A glutamate lies beside a run of isoleucines on the strands of the sensory transduction regulator from Flavobacteriales, placing a negative charge at the edge of an oily patch. This protein is the target, and the binder is a nanobody (VHH).

Target sequence: MRNQIFRTVKEWLLDYEFNITLEDEAQRILIIEKESNGIKNMILIISDSILIMEQFLFEIKNPSEKIFLRLLQKNRDIVHGAFALDGTGRRVIFRDTLPTDNMAQNEVMASINSLGILVGEFTTEMLEMSK

Starting nanobody: EVQLVESGGGLVQAGGSLRLSCAASGFTISNFDMDWYRQAPGKQRVVVASIDIGGSTGYSNSVKGRFTISRDNAKNTVYLQMNSLKPEDTAVYYCAATLFAIDTPILNYWGQGTQVTVSS

Computed backbone of the complex, before any changes:
């Protein structure tokens, strides 16, 4: 059942003490936070076949080839997920996806924790790129 | 329960001003692009003003220079300041919130609308 995957993911997030700031079961979307872990306004989209996790990180003040190169180079160091850009080329988003078939609680947490590590390691550079 | 509630509509003489408010509850607008639409009698609903999550604004040609959209994320509220009103601005005004996953709209929330009537 499509809503069963949604409810399962919701219960996993609550078990890990995330705060759910938006829950739309009809559209199967959650927004979560746990700021101590670097998670702020993370969007979870739960389809029948895929879980998508996205968090807006920052906006690039002055886009340049140097900044885009640095983001792509950093992507190889990210264990789960990657940086993505929106259509403006200015908004940097962390994005990861998981298939829902046999999806485990620890896989979802590993993806979310990957963002937490990224935020901790990359904060200074993100601040400089957003100035 | 998610809601958008518009207020500030009413009857005003041509040349006058109104300020519309759109208060959100059940979610925070900080992640949402916010828009004002209007629907005149017998016409399609059209966007008149937009403001994205970063505060960048857009306007239809019919309202540029007269209308100003703004957002106050701390108050969870979006505003439309309408100046130099014309009878052609008579419409029901709707607030809308859109959540994007990157460039894909994944949630749309709509208010119930507020009537603006501009008499000549």
């Amino acid at each position: 059942m499509r809503n069963q995957i949604f409810r399962t993911v919701k219960e996993w997030l609550l078990d890990y003490e995330f705060n759910i700031t938006l829950e739309d079961e009809a559209q199967r979307i959650l927004i979560i936070e746990k700021e101590s872990n670097g998670i702020k306004n993370m969007i979870l989209i739960i389809s029948d076949s895929i879980l998508i996790m996205e968090q807006f990180l920052f906006e690039i003040k002055n886009p340049s080839e140097k900044i885009f190169l640095r983001l792509l180079q950093k992507n190889r160091d990210i264990v789960h997920g990657a940086f993505a850009l929106d259509g403006t080329g200015r908004r940097v988003i962390f994005r990861d996806t998981l298939p829902t078939d046999n999806m485990a609680q620890n896989e979802v947490m590993a993806s979310i924790n990957s963002l937490g590590i990224l935020v901790g390691e990359f904060t200074t550079e993100m601040l400089e790129m957003s100035k | 329960e998610v809601q958008l509630v518009e207020s500030g509509g009413g009857l005003v003489q041509a040349g006058g001003s109104l300020r519309l408010s759109c208060a959100a509850s059940g979610f925070t607008i900080s992640n949402f692009d916010m828009d004002w639409y209007r629907q005149a009698p017998g016409k399609q609903r059209v966007v008149v003003a937009s403001i994205d999550i970063g505060g960048s604004t857009g306007y239809s040609n019919s309202v540029k220079g007269r209308f100003t959209i703004s957002r106050d994320n701390a108050k969870n509220t979006v505003y439309l300041q309408m100046n130099s009103l014309k009878p052609e601005d008579t419409a029901v005004y709707y607030c809308a919130a859109t959540l994007f996953a990157i460039d894909t709209p994944i949630l749309n929330y709509w208010g119930q609308g507020t009537q603006v009537t501009v008499s000549s």

Every structure and binding outcome here is computed, not measured. Residues are numbered sequentially along each chain, without an antibody numbering scheme.

The glutamate is target E54, which hydrogen-bonds to the backbone of binder I102 in CDR3. From the same loop, L99, I106 and L107 cover target L22, I29, I31, I43 and I45. CDR1 meets target L22 and N41, while D52 in CDR2 forms a salt bridge with target R91. Each variant is made from, and compared with, the best design so far, called the template.

The binder is changed by F27I+I53D, and predicted binding is severely impaired. In the template, F27 of CDR1 rests on target L22, and I53 of CDR2 grazes target R91. The edits remove an aromatic ring and add a charge, but the variant cannot be placed reliably on the target, so neither can be singled out.

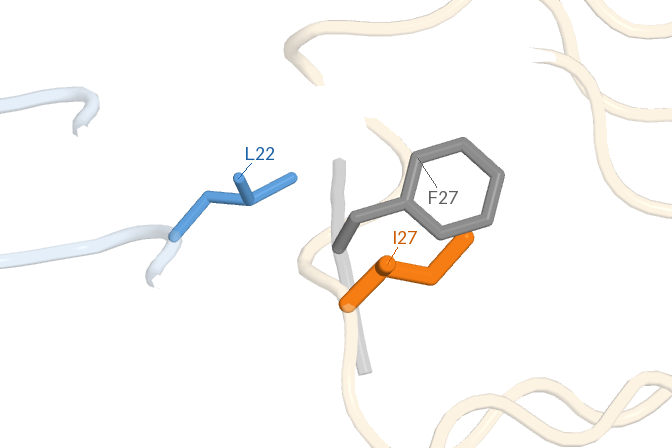
Binder edit F27I near target L22, with the old side chain gray, the new one orange and target residues blue. The close-ups each come from a single predicted structure, whose polar contacts are dashed; the description keeps to bonds found in a majority of the models.

The predicted outcome for D103L is a large loss. Binder D103 in CDR3 lies against target D86, despite their like charges, and hydrogen-bonds to the backbone of target G87. Leucine removes the repulsion but cannot make that bond. The bond may matter more, although the variant yields no dependable model to confirm this.

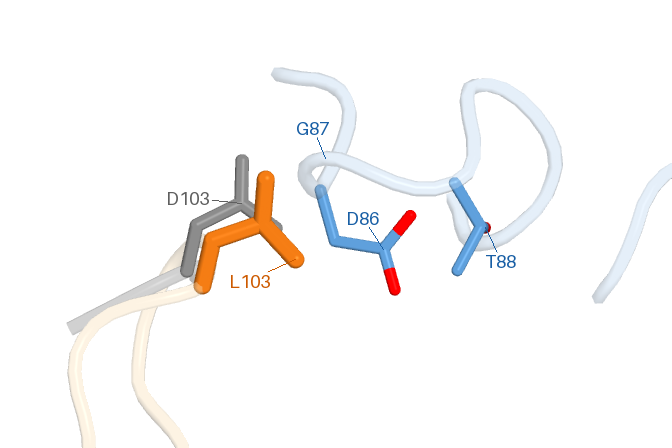
Binder edit D103L beside target D86, G87 and T88.

In variant A101V, modelled binding is diminished. Binder A101 only brushes target I45 and E54, whereas valine presses against both. Its neighbor I102, however, loses its backbone hydrogen bond to target E54 and its contact with target D86. The added bulk seems to lift the loop out of a better arrangement.

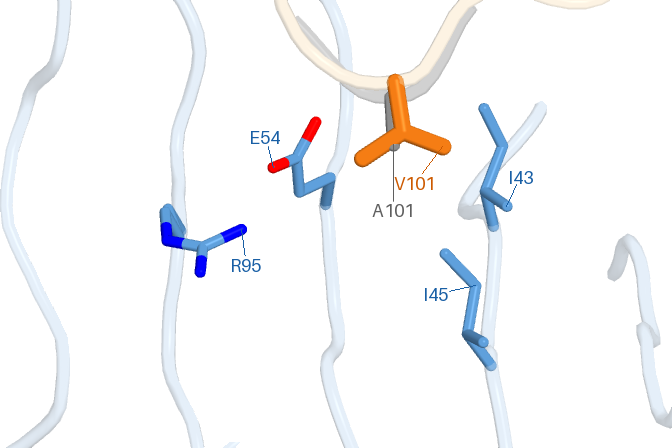
Binder edit A101V among target I43, I45, E54 and R95.

Swapped into the template, L99F sharply impairs predicted binding. Phenylalanine touches target I31 and I43 as leucine does, but the nanobody shifts. Binder I106 leaves target I29 and I45, and binder L107 leaves target L22, which binder V2 now reaches. The ring suits the oily chemistry, yet its shape probably unseats the rest of CDR3.

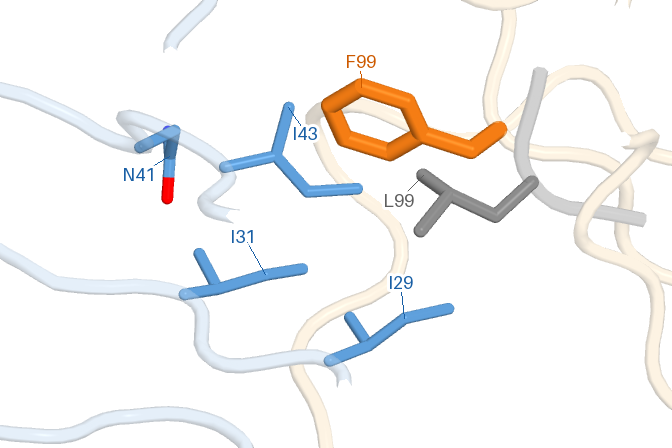
Binder edit L99F with target I29, I31, N41 and I43.

Changing the binder by F32L+I53Y brings a predicted impairment. Binder F32 leans on target L22, while the shorter leucine finds no lasting partner. In CDR2, tyrosine goes beyond isoleucine's light touch on target R91 to lie against both R91 and F56, and binder I102 gains target I93. The new contacts may fail to repay the CDR1 loss, but the two edits cannot be separated.

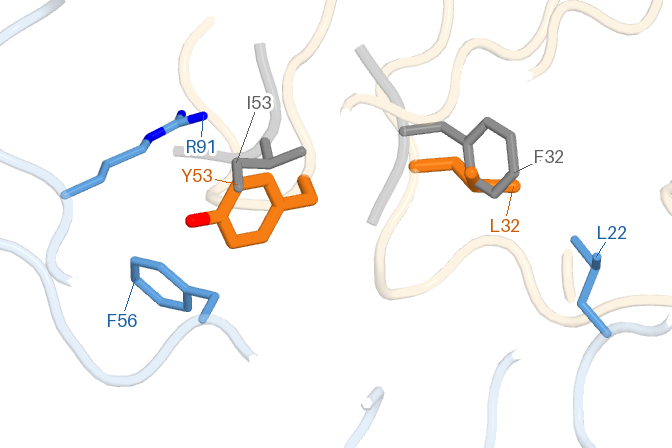
Binder edits F32L+I53Y with target L22, F56 and R91.

For L107K, the computed outcome against the template is a loss. Binder L107 nestles among target L22, D24, Q27 and I29. Lysine keeps only I29 and forms no salt bridge with D24. Elsewhere, binder D33 pairs with target R91, but binder L99 slips off target I31. Nonpolar coverage appears more useful here than a positive charge, even with an acid nearby.

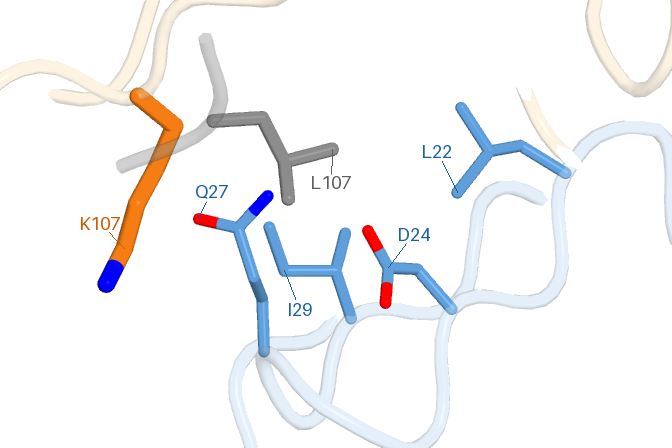
Binder edit L107K among target L22, D24, Q27 and I29.

With D52Y+D103H, expected binding is diminished. Tyrosine gives up the salt bridge of binder D52 and merely skims target R91. Histidine leaves target D86 and G87 to touch target I45 and hydrogen-bond to target E54, while binder I106 loses target I29 and I45. Binder D33 takes over the pairing with R91, but that does not rescue the variant. Either edit could be responsible.

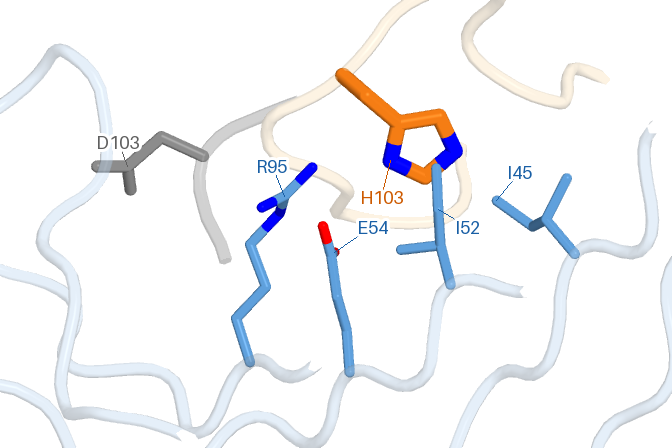
Binder edit D103H with target I45, I52, E54 and R95, the old binder laid onto the new pose.

Introduced into the template, T28P boosts predicted binding. Binder T28 in CDR1 has no stable contact with the target, whereas proline sets its ring against target T21. Proline also restricts the backbone, so the benefit may come from a steadier loop as well as the added contact. This variant becomes the template.

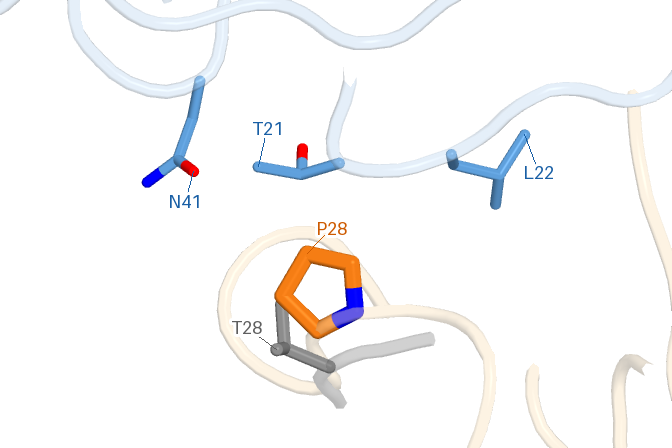
Binder edit T28P near target T21, L22 and N41.

The binder is changed by L99F+A101S, and predicted binding weakens. Serine turns alanine's faint contact with target E54 into a hydrogen bond, but binder I102 no longer lies against that glutamate. Phenylalanine keeps target I43 and loses target I31. The earlier result for L99F makes it a plausible cause, while the effect of serine alone remains unknown.

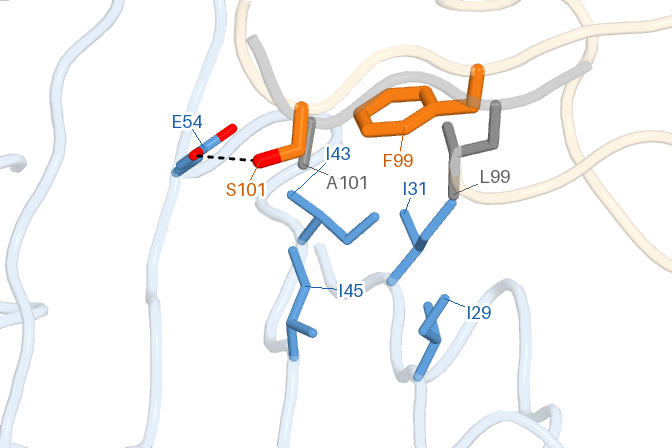
Binder edits L99F+A101S with target I29, I31, I43, I45 and E54.

The predicted outcome for N31A, relative to the template, is a large gain. Binder N31 touches target I31 and hydrogen-bonds to both the side chain and the backbone of target N41. Alanine simply rests on N41, and CDR1 resettles around it: binder S30 now bonds to N41, and binder P28 and F32 reach target I31. Binder F32 and L107 let go of target L22, and L107 also of target D24. A small side chain apparently lets the loop fit better while a neighbor supplies the hydrogen bond. N31A joins T28P in the template.

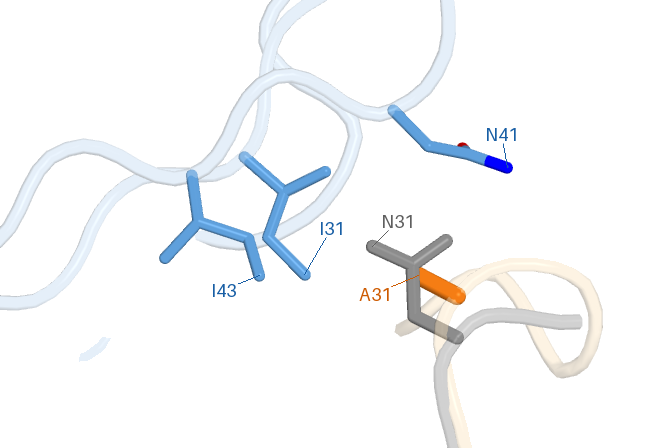
Binder edit N31A beside target I31, N41 and I43.

In variant F27E+A31V, computed binding is greatly diminished. Glutamate still reaches target L22, but offers a charge where phenylalanine offers a nonpolar face. Valine adds target I31 to alanine's contact with target N41, while binder P28 and F32 lose I31 and binder S30 loses its bond to N41. Both the charge and the undoing of the CDR1 arrangement could contribute.

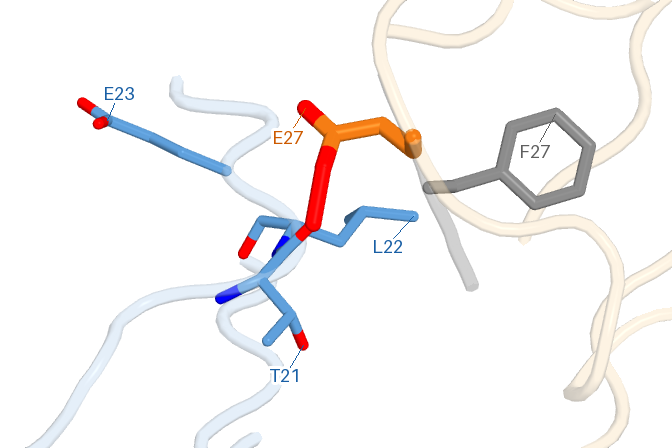
Binder edit F27E near target T21, L22 and E23.

Swapped into the template, A101R+I102N impairs modelled binding. Arginine reaches further than alanine, lying on target I45 and forming a salt bridge with target E54, but it also approaches the positive target R95. Binder I102 bonds through its backbone to E54 and fits among target E54, D86, I93 and R95, whereas asparagine only grazes target G87. The new ion pair seems a poor exchange for that fit, though neither edit is tested alone.

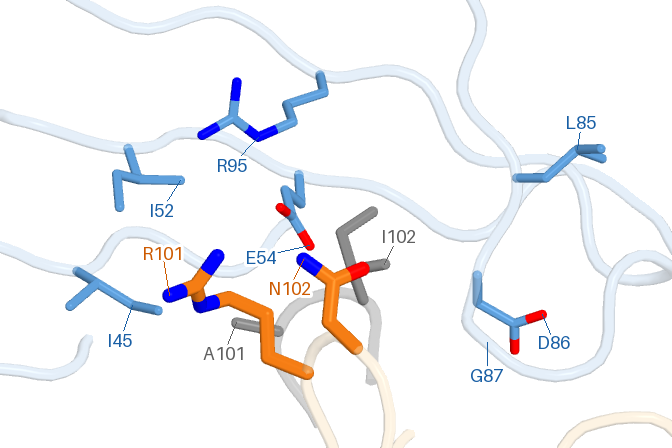
Binder edits A101R+I102N with target I45, E54, D86, G87 and R95.

When the binder is changed by L99V+A101D, a severe predicted impairment follows. Valine retains leucine's contact with target I43 but not with target I31, and aspartate replaces a neutral methyl group with a like charge beside target E54. CDR3 also rearranges, with binder F100 meeting target D86 and R91 as binder D103 leaves D86. Lost packing and repulsion are both plausible costs.

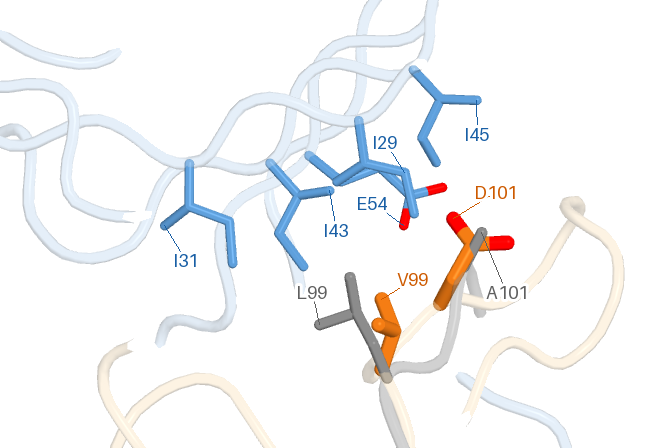
Binder edits L99V+A101D with target I29, I31, I43, I45 and E54.

The computed outcome for A31T is a loss. Threonine rests on target N41 just as alanine does, so the contacts do not explain the difference. A preference for a very small side chain would fit the results with asparagine, valine and threonine at this binder position.

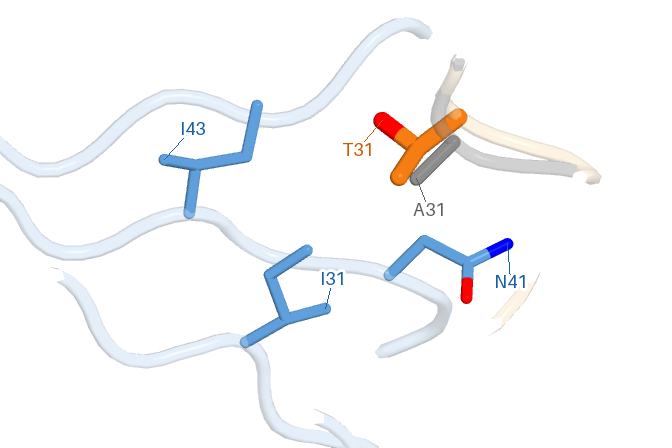
Binder edit A31T beside target I31, N41 and I43.

With L99V alone, predicted binding is diminished. The shorter side chain again holds target I43 but falls short of target I31, which binder P28 also loses, and binder F100 again replaces D103 against target D86. Leucine appears to have the reach that valine lacks without the bulk of phenylalanine. The loss is smaller than for L99V+A101D on the same template, which suggests that the aspartate carries its own penalty.

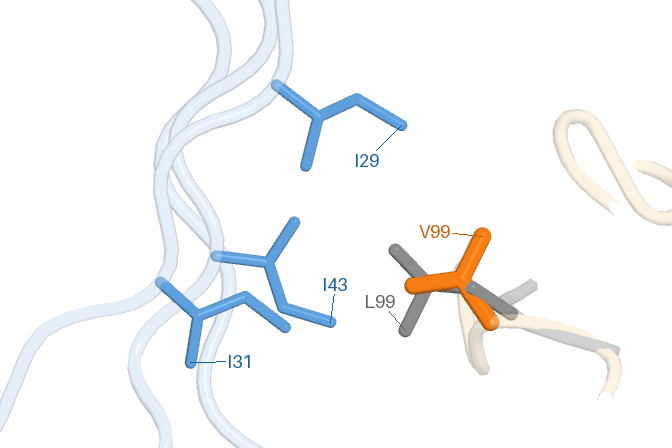
Binder edit L99V with target I29, I31 and I43.

Placed in the template, G54V+T98I boosts predicted binding. Binder G54 in CDR2 scarcely meets target F56, E59 and K61, whereas valine supplies a side chain that settles on F56 and E59. Binder D52 no longer sits near the like charge of target E59, although a salt bridge between binder D33 and target R91 is lost. Binder position 98 makes no lasting target contact before or after. Valine offers the visible explanation, but an indirect effect of isoleucine on CDR3 cannot be excluded. Both edits are kept.

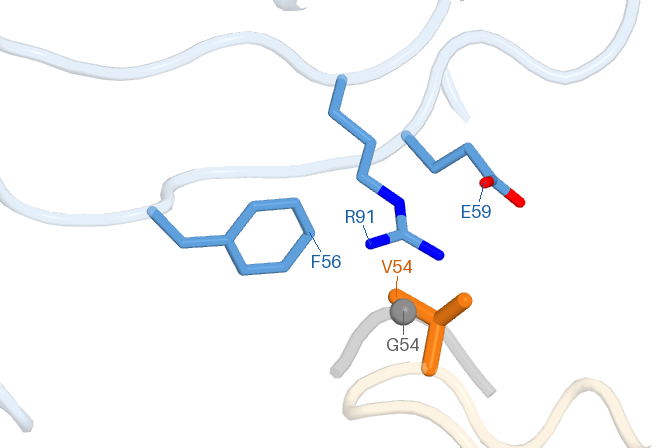
Binder edit G54V near target F56, E59 and R91.

The best design of the series carries T28P+N31A+G54V+T98I. It is predicted to bind far better than the starting nanobody, and its interface is modelled with confidence.

Final sequence: EVQLVESGGGLVQAGGSLRLSCAASGFPISAFDMDWYRQAPGKQRVVVASIDIVGSTGYSNSVKGRFTISRDNAKNTVYLQMNSLKPEDTAVYYCAAILFAIDTPILNYWGQGTQVTVSS

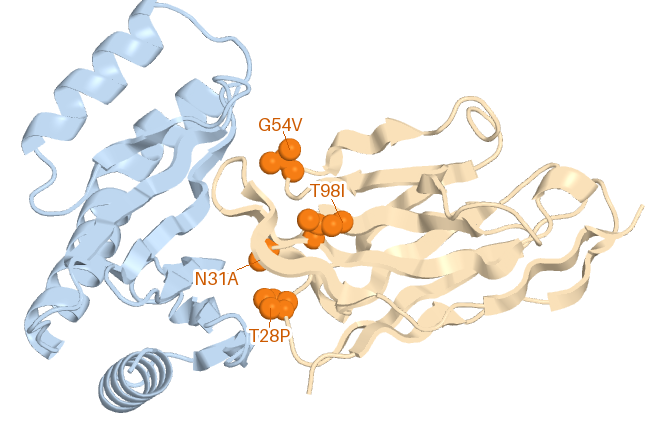
The whole final complex, with the target pale blue, the binder pale orange and the side chains that differ from the start as orange spheres.

The predictions favor a binder that covers the target's oily strands with closely fitted aliphatic side chains. In CDR3, L99 spans target I31 and I43, I106 covers target I29 and I45, and L107 lies on target Q27 and I29. Target E54 is served by the backbone and side chain of binder I102, with a small, neutral alanine at binder position 101. Polar contacts border this core: binder D103 with the backbone of target G87, binder Y109 with target D24, and binder D52 with target R91.

In CDR1, the favored arrangement has F27 on target L22, proline at 28 on target T21 and I31, and F32 on target I31. Alanine at binder position 31 appears to leave room for S30 to bond to target N41. In CDR2, I53 and V54 extend nonpolar contact to target F56, although the evidence for valine comes only together with T98I.

The predictions disfavor a ring or a shorter branch at binder position 99, added bulk at 31 or 101, an acid facing target E54, lysine at binder position 107 and leucine in place of binder D103. An added hydrogen bond or salt bridge does not guarantee stronger predicted binding, so each edit is best judged by how the whole loop sits afterward.